Target, DNA-directed RNA polymerase III subunit RPC8 from Eimeriidae: MFIVSALKDTLSVQPSLQGRPLEPVLREAIALKYTNKVLRGLGLFVCLYEITEVEGAAILPATGSSRYNVCFKAVIFRPFVGEVLQGTVCESSSSGIAVDLNFFKDVKIPASNLREPKACEETATAGNIAATGFSAAADGKGPMAAAIWSWCFEGHRLTYDLGAPIRFRVTDVIFAREEAQKKFTLVASEESYVPPMVVIGEANADGLGMLSWWQ

Starting design, a 63-residue minibinder: GRKVKKLLKKMRKEMPNDHVGAEDLKGGGIVVFYDEDDYNFFKTYEEAYEKLQEIYKEYKKSQ

The target site comprised strand residues Phe2, Val4, Val46, Cys47, Tyr49, Glu50, Lys73, Val75 and Thr88, and loop residues Met1, Leu101, Asn102 and Phe103. The binder met this largely hydrophobic surface with three strands carrying Glu23, Leu25, Val31, Phe33, Tyr39 and Phe41, while its loop residues His19 and Glu36 added polar contacts. All structures and all effects on binding were computed, not measured.

## Mutant 1

In the computational screen, G28K was predicted to weaken binding relative to the starting design. Gly28, in binder strand 2, had only grazed target Asn102 and Phe103. The lysine mutant could not be placed reliably on the target, so contacts offered no explanation.

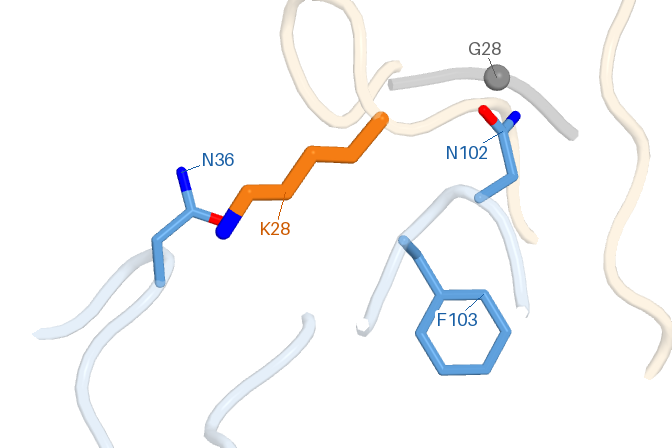
G28K near target Asn36, Asn102 and Phe103, with the old residue gray, the new one orange and target residues blue. Here and below, any dashes link polar atoms that lie close in one sampled model; the text goes by what most predictions agree on, which may be fewer bonds.

## Mutant 2

Per the calculations, L25Y+V31L+F33V appeared to compromise binding. On the binder's strands, Leu25 had rested against target Val46 and Phe103, Val31 against target Phe2, and Phe33 against target Tyr49. No dependable pose emerged. Resizing three packing residues together may have spoiled the fit, and the starting design remained the current lead.

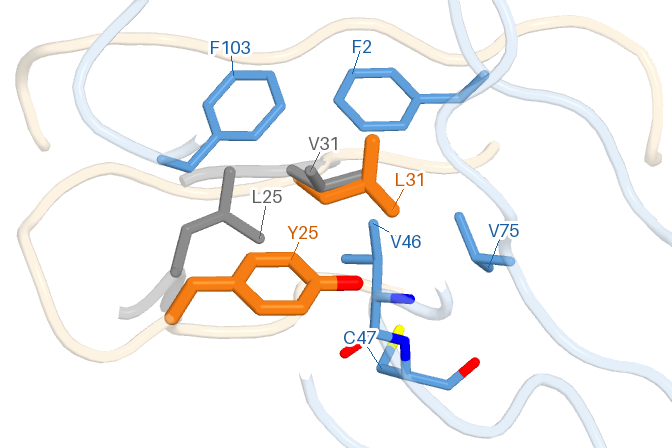
L25Y and V31L overlaid on the earlier pose, near target Phe2, Val46 and Phe103.

## Mutant 3

Predicted binding placed V31E+D35V+Y39M+F41Q below the current lead. Binder Val31, Tyr39 and Phe41 had all gathered around target Phe2, while loop residue Asp35 brushed target Tyr49. The new pose was uncertain. A charge and an amide plausibly suited that nonpolar patch poorly, but no single mutation could be blamed.

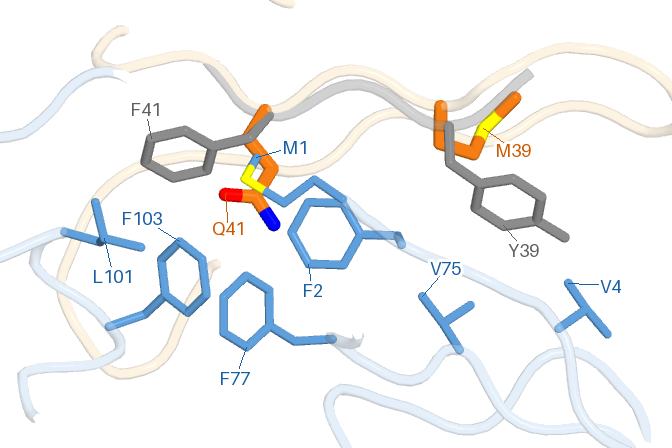
Y39M and F41Q overlaid on the earlier pose, near target Met1, Phe2, Val4 and Phe103.

## Mutant 4

When H19M+L25V+G28S+K43Y was introduced, modelled binding weakened, and the complex was poorly defined. Binder loop residue His19 had hydrogen-bonded to the backbone of target Tyr49, a role methionine is ill equipped for. Valine at binder position 25 would also reach less far toward target Val46 and Phe103. Either might have mattered, as might replacing the binder's peripheral Gly28 and Lys43.

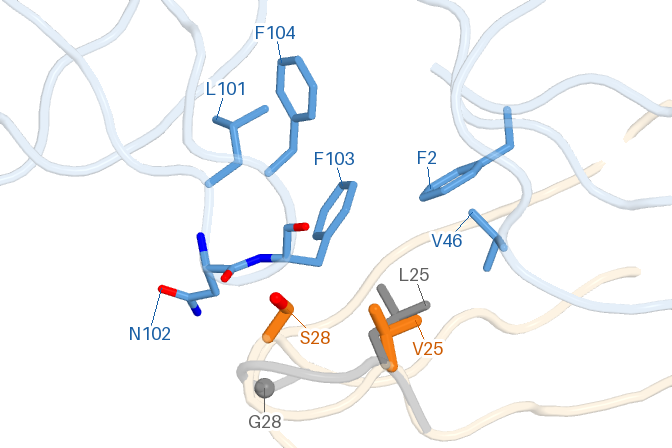
L25V and G28S overlaid on the earlier pose, near target Val46, Asn102 and Phe103.

## Mutant 5

In the screen, K26L+G28Y+V31M+Y39L was predicted to leave binding about the same, and it was not kept. Binder Leu26 left target Asn36 for Asn102 and Phe103. Binder Tyr28 lay against target Met1, Gln86 and Leu101 through Phe103, hydrogen-bonding to the Gln86 backbone, and binder Met31 added target Val75.

However, binder Leu39 gave up target Tyr49 and Val75 while gaining Ile3, and the hydrogen bond from binder His19 moved to target Glu50. Gains and losses apparently cancelled.

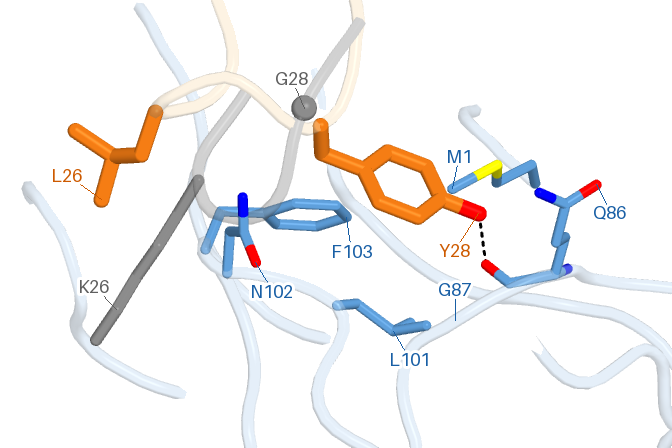
G28Y and K26L near target Gln86, Asn102 and Phe103, with the old binder overlaid on the new pose.

## Mutant 6

Per the calculations, D35N appeared to weaken binding. It removed a negative charge from a binder loop with little change in shape. Asp35 had scarcely met target Tyr49, and the mutant had no trustworthy pose, leaving the result unexplained.

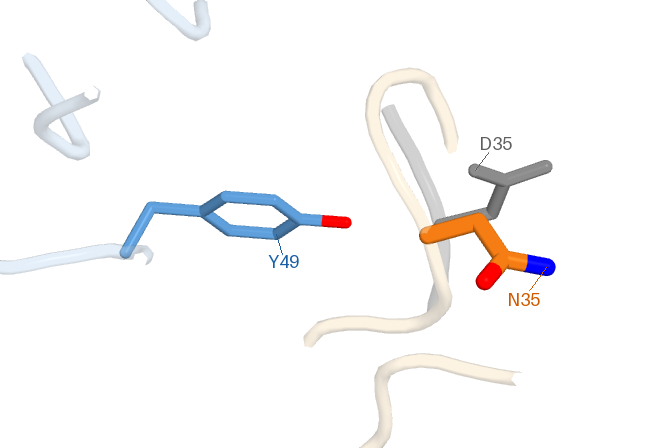
D35N overlaid on the earlier pose, beside target Tyr49.

## Mutant 7

Computed binding put V31F+F33W+E36S+Y39I below the current lead, with no reliable placement. Three mutations reshaped the binder strands facing target Phe2 and Tyr49. The other removed the carboxylate of binder Glu36, which had formed a salt bridge with target Lys73. Both altered packing and the missing charge were possible causes.

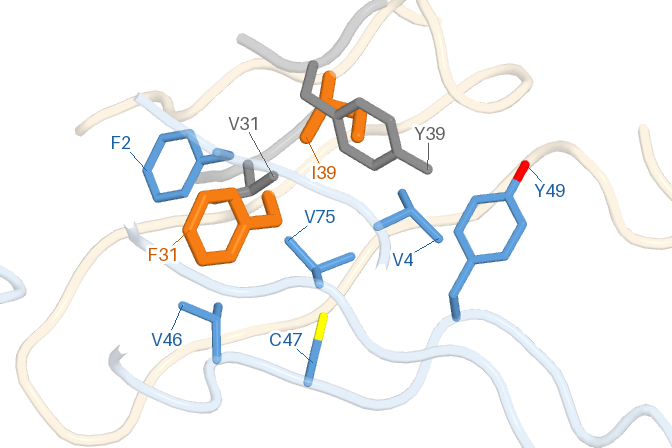
Y39I and V31F near target Phe2, Val4, Tyr49 and Val75.

## Mutant 8

With E36W alone introduced, predicted binding fell. Binder Glu36 had leaned on target Tyr49 while pairing with Lys73. The mutant's pose was unresolved, but tryptophan cannot form that salt bridge, suggesting that this loop position needed an acid more than a large ring.

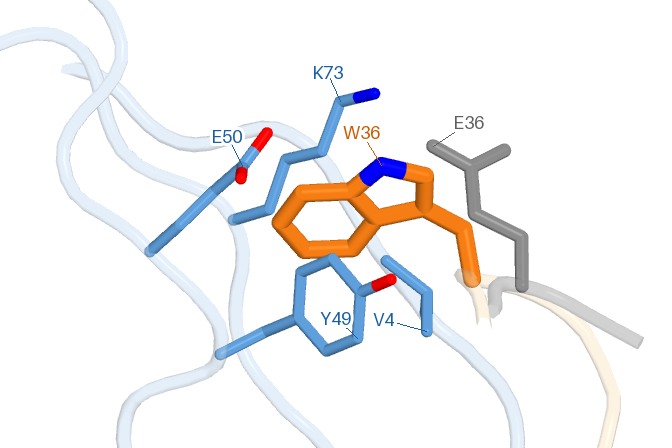
E36W overlaid on the earlier pose, near target Tyr49 and Lys73.

## Mutant 9

In the screen, V31F+D35R+Y39I was predicted to strengthen binding, and it replaced the starting design as the current lead. Binder Phe31 reached target Val46 and Phe103 as well as Phe2. The backbone of binder Arg35 hydrogen-bonded to target Tyr49, and Ile39 in strand 3 kept target Phe2 and Val75 while releasing Val4 and Tyr49.

Elsewhere, binder Leu25 lost target Val46, and binder Phe41 traded target Phe2 for Asn102. V31F and Y39I had also appeared in mutant 7, so the accompanying mutations evidently mattered.

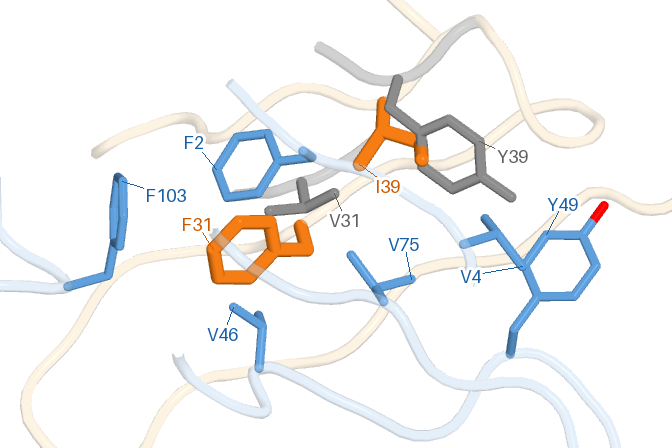
Y39I and V31F near target Phe2, Val46, Val75 and Phe103.

## Mutant 10

Per the calculations, the reversion F31V appeared to boost binding greatly, and it was carried forward. Binder Val31 only skimmed target Val46, Cys47 and Val75, but binder Leu25 regained target Val46 and binder Phe41 regained target Phe2. The bulky ring had probably made its contacts at its neighbours' expense.

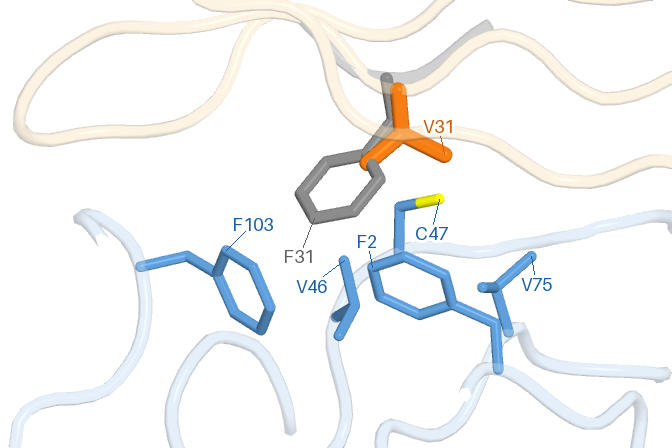
F31V near target Phe2, Val46, Cys47 and Val75.

## Mutant 11

Predicted binding placed H19S+F33L+R35K far below the current lead. Binder Ser19 still touched target Tyr49 but lacked histidine's hydrogen bond. Binder Leu33 shifted from target Tyr49 to Val75, and Lys35 lost the backbone hydrogen bond seen with arginine. All three thus loosened the hold on target Tyr49, a likely shared cause.

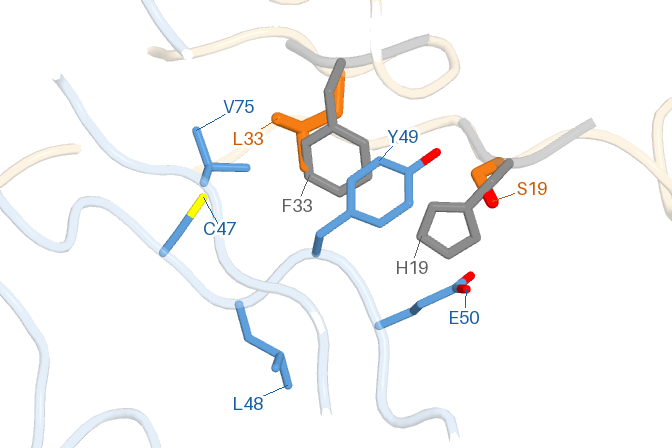
F33L and H19S near target Cys47, Tyr49, Glu50 and Val75.

## Mutant 12

When V31I+E36Y+F41Y+K43D entered the current lead, modelled binding dropped sharply and no credible pose remained. Replacing binder Glu36 again removed the partner of target Lys73. The other mutations enlarged binder position 31 and put a hydroxyl and an acid near target Asn102, so the cause could not be isolated.

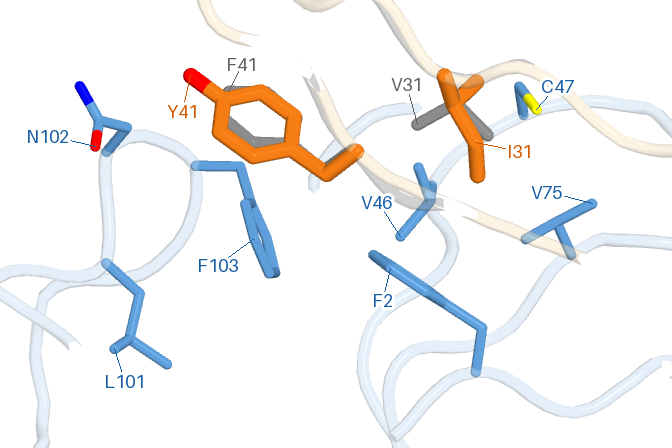
F41Y and V31I overlaid on the earlier pose, near target Phe2, Val46, Asn102 and Phe103.

## Mutant 13

In the screen, G28K was now predicted to strengthen binding, and it joined the current lead. Binder Lys28 settled against target Asn102, where glycine had made no lasting contact. The same mutation had hurt the starting design, so its value depended on D35R, Y39I or both, perhaps through a change in how the binder sat.

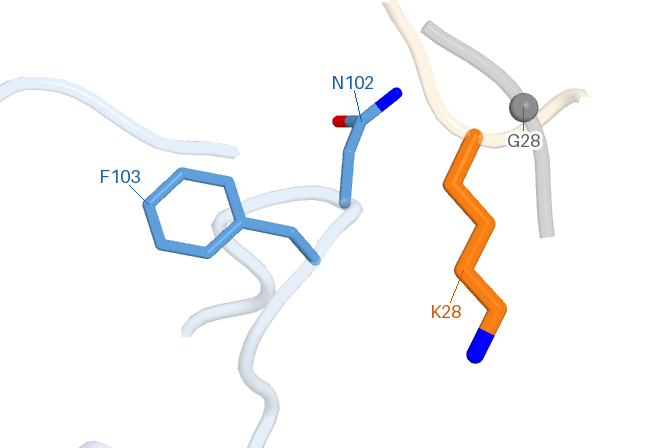
G28K beside target Asn102 and Phe103.

## Mutant 14

Per the calculations, I39W appeared to compromise binding severely. Binder Ile39 had sat against target Phe2, and the tryptophan mutant found no convincing pose. The indole was probably too large for this part of the interface.

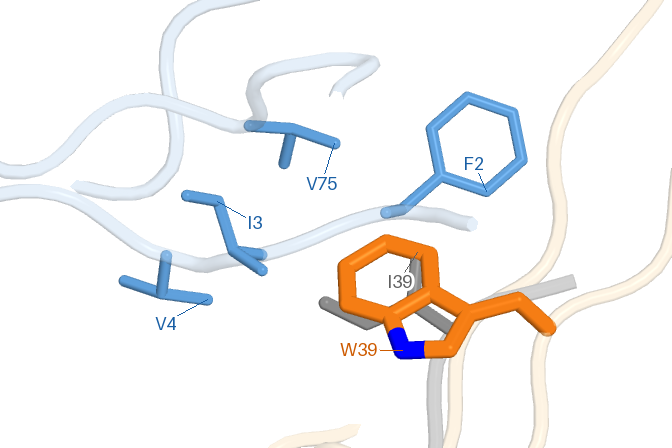
I39W near target Phe2, Ile3, Val4 and Val75.

## Mutant 15

Computed binding put F41Y below the current lead. In strand 3, binder Tyr41 kept target Phe2 and Phe103 but exchanged packing against Asn102 for a hydrogen bond to it. That bond may not have repaid the cost of stripping water from the hydroxyl.

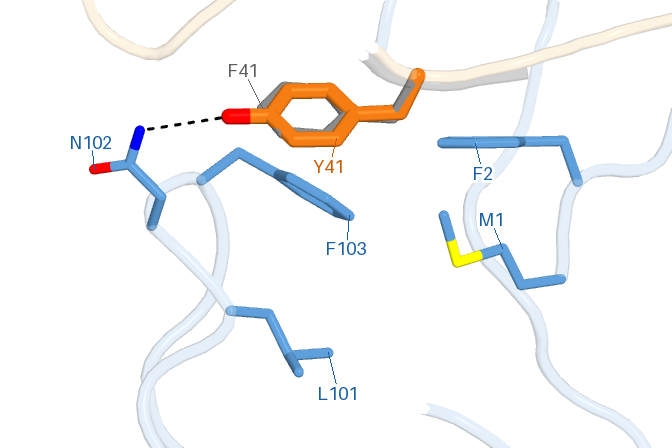
F41Y near target Phe2, Asn102 and Phe103.

## Mutant 16

When L8I+F33V+R35N+Y59W was introduced, predicted binding improved, and all four mutations were kept. Binder Val33 still met target Tyr49, and binder Ile39 picked up target Val75, although binder positions 35 and 36 lost their backbone hydrogen bonds to Tyr49. Ile8 and Trp59, in the binder's helices, had no persistent target contact. The smaller Val33 might have let the strands settle closer, but the contacts did not clearly explain the gain.

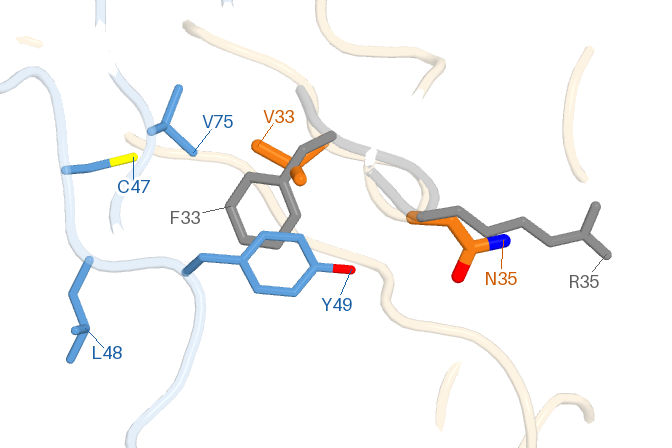
F33V and R35N near target Cys47, Tyr49 and Val75.

## Final design

Mutant 16 was the best overall: GRKVKKLIKKMRKEMPNDHVGAEDLKGKGIVVVYNEDDINFFKTYEEAYEKLQEIYKEWKKSQ

It differed from the starting design by L8I+G28K+F33V+D35N+Y39I+Y59W and had far better predicted binding, with a confidently modelled interface.

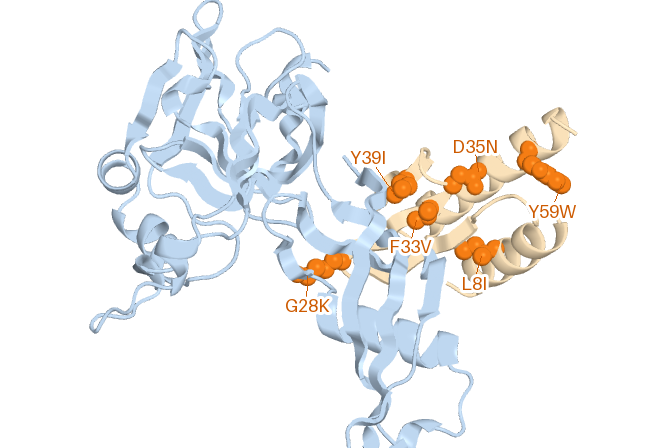
The final complex, with the target pale blue, the binder pale orange and side chains that differ from the start as orange spheres.

## What this target wants

The predictions favored nonpolar side chains that covered target Phe2, Val46, Val75 and Phe103 without crowding one another: binder Leu25, Ile39 and Phe41, with a small Val31 among them. Around target Tyr49, they favored retaining binder His19 for its hydrogen bond, a hydrophobic residue such as valine or phenylalanine at 33, and Glu36 for its salt bridge to target Lys73. The evidence for binder positions 19, 25 and 33 came only from combined mutations.

Other preferences depended on context. Binder Lys28, beside target Asn102, helped only once D35R+Y39I was present, and binder Asn35 appeared in the best design despite hurting the starting one.

On the binder, the predictions argued against phenylalanine at 31, tryptophan at 39, a hydroxyl on the ring at 41, and loss of the acid at 36.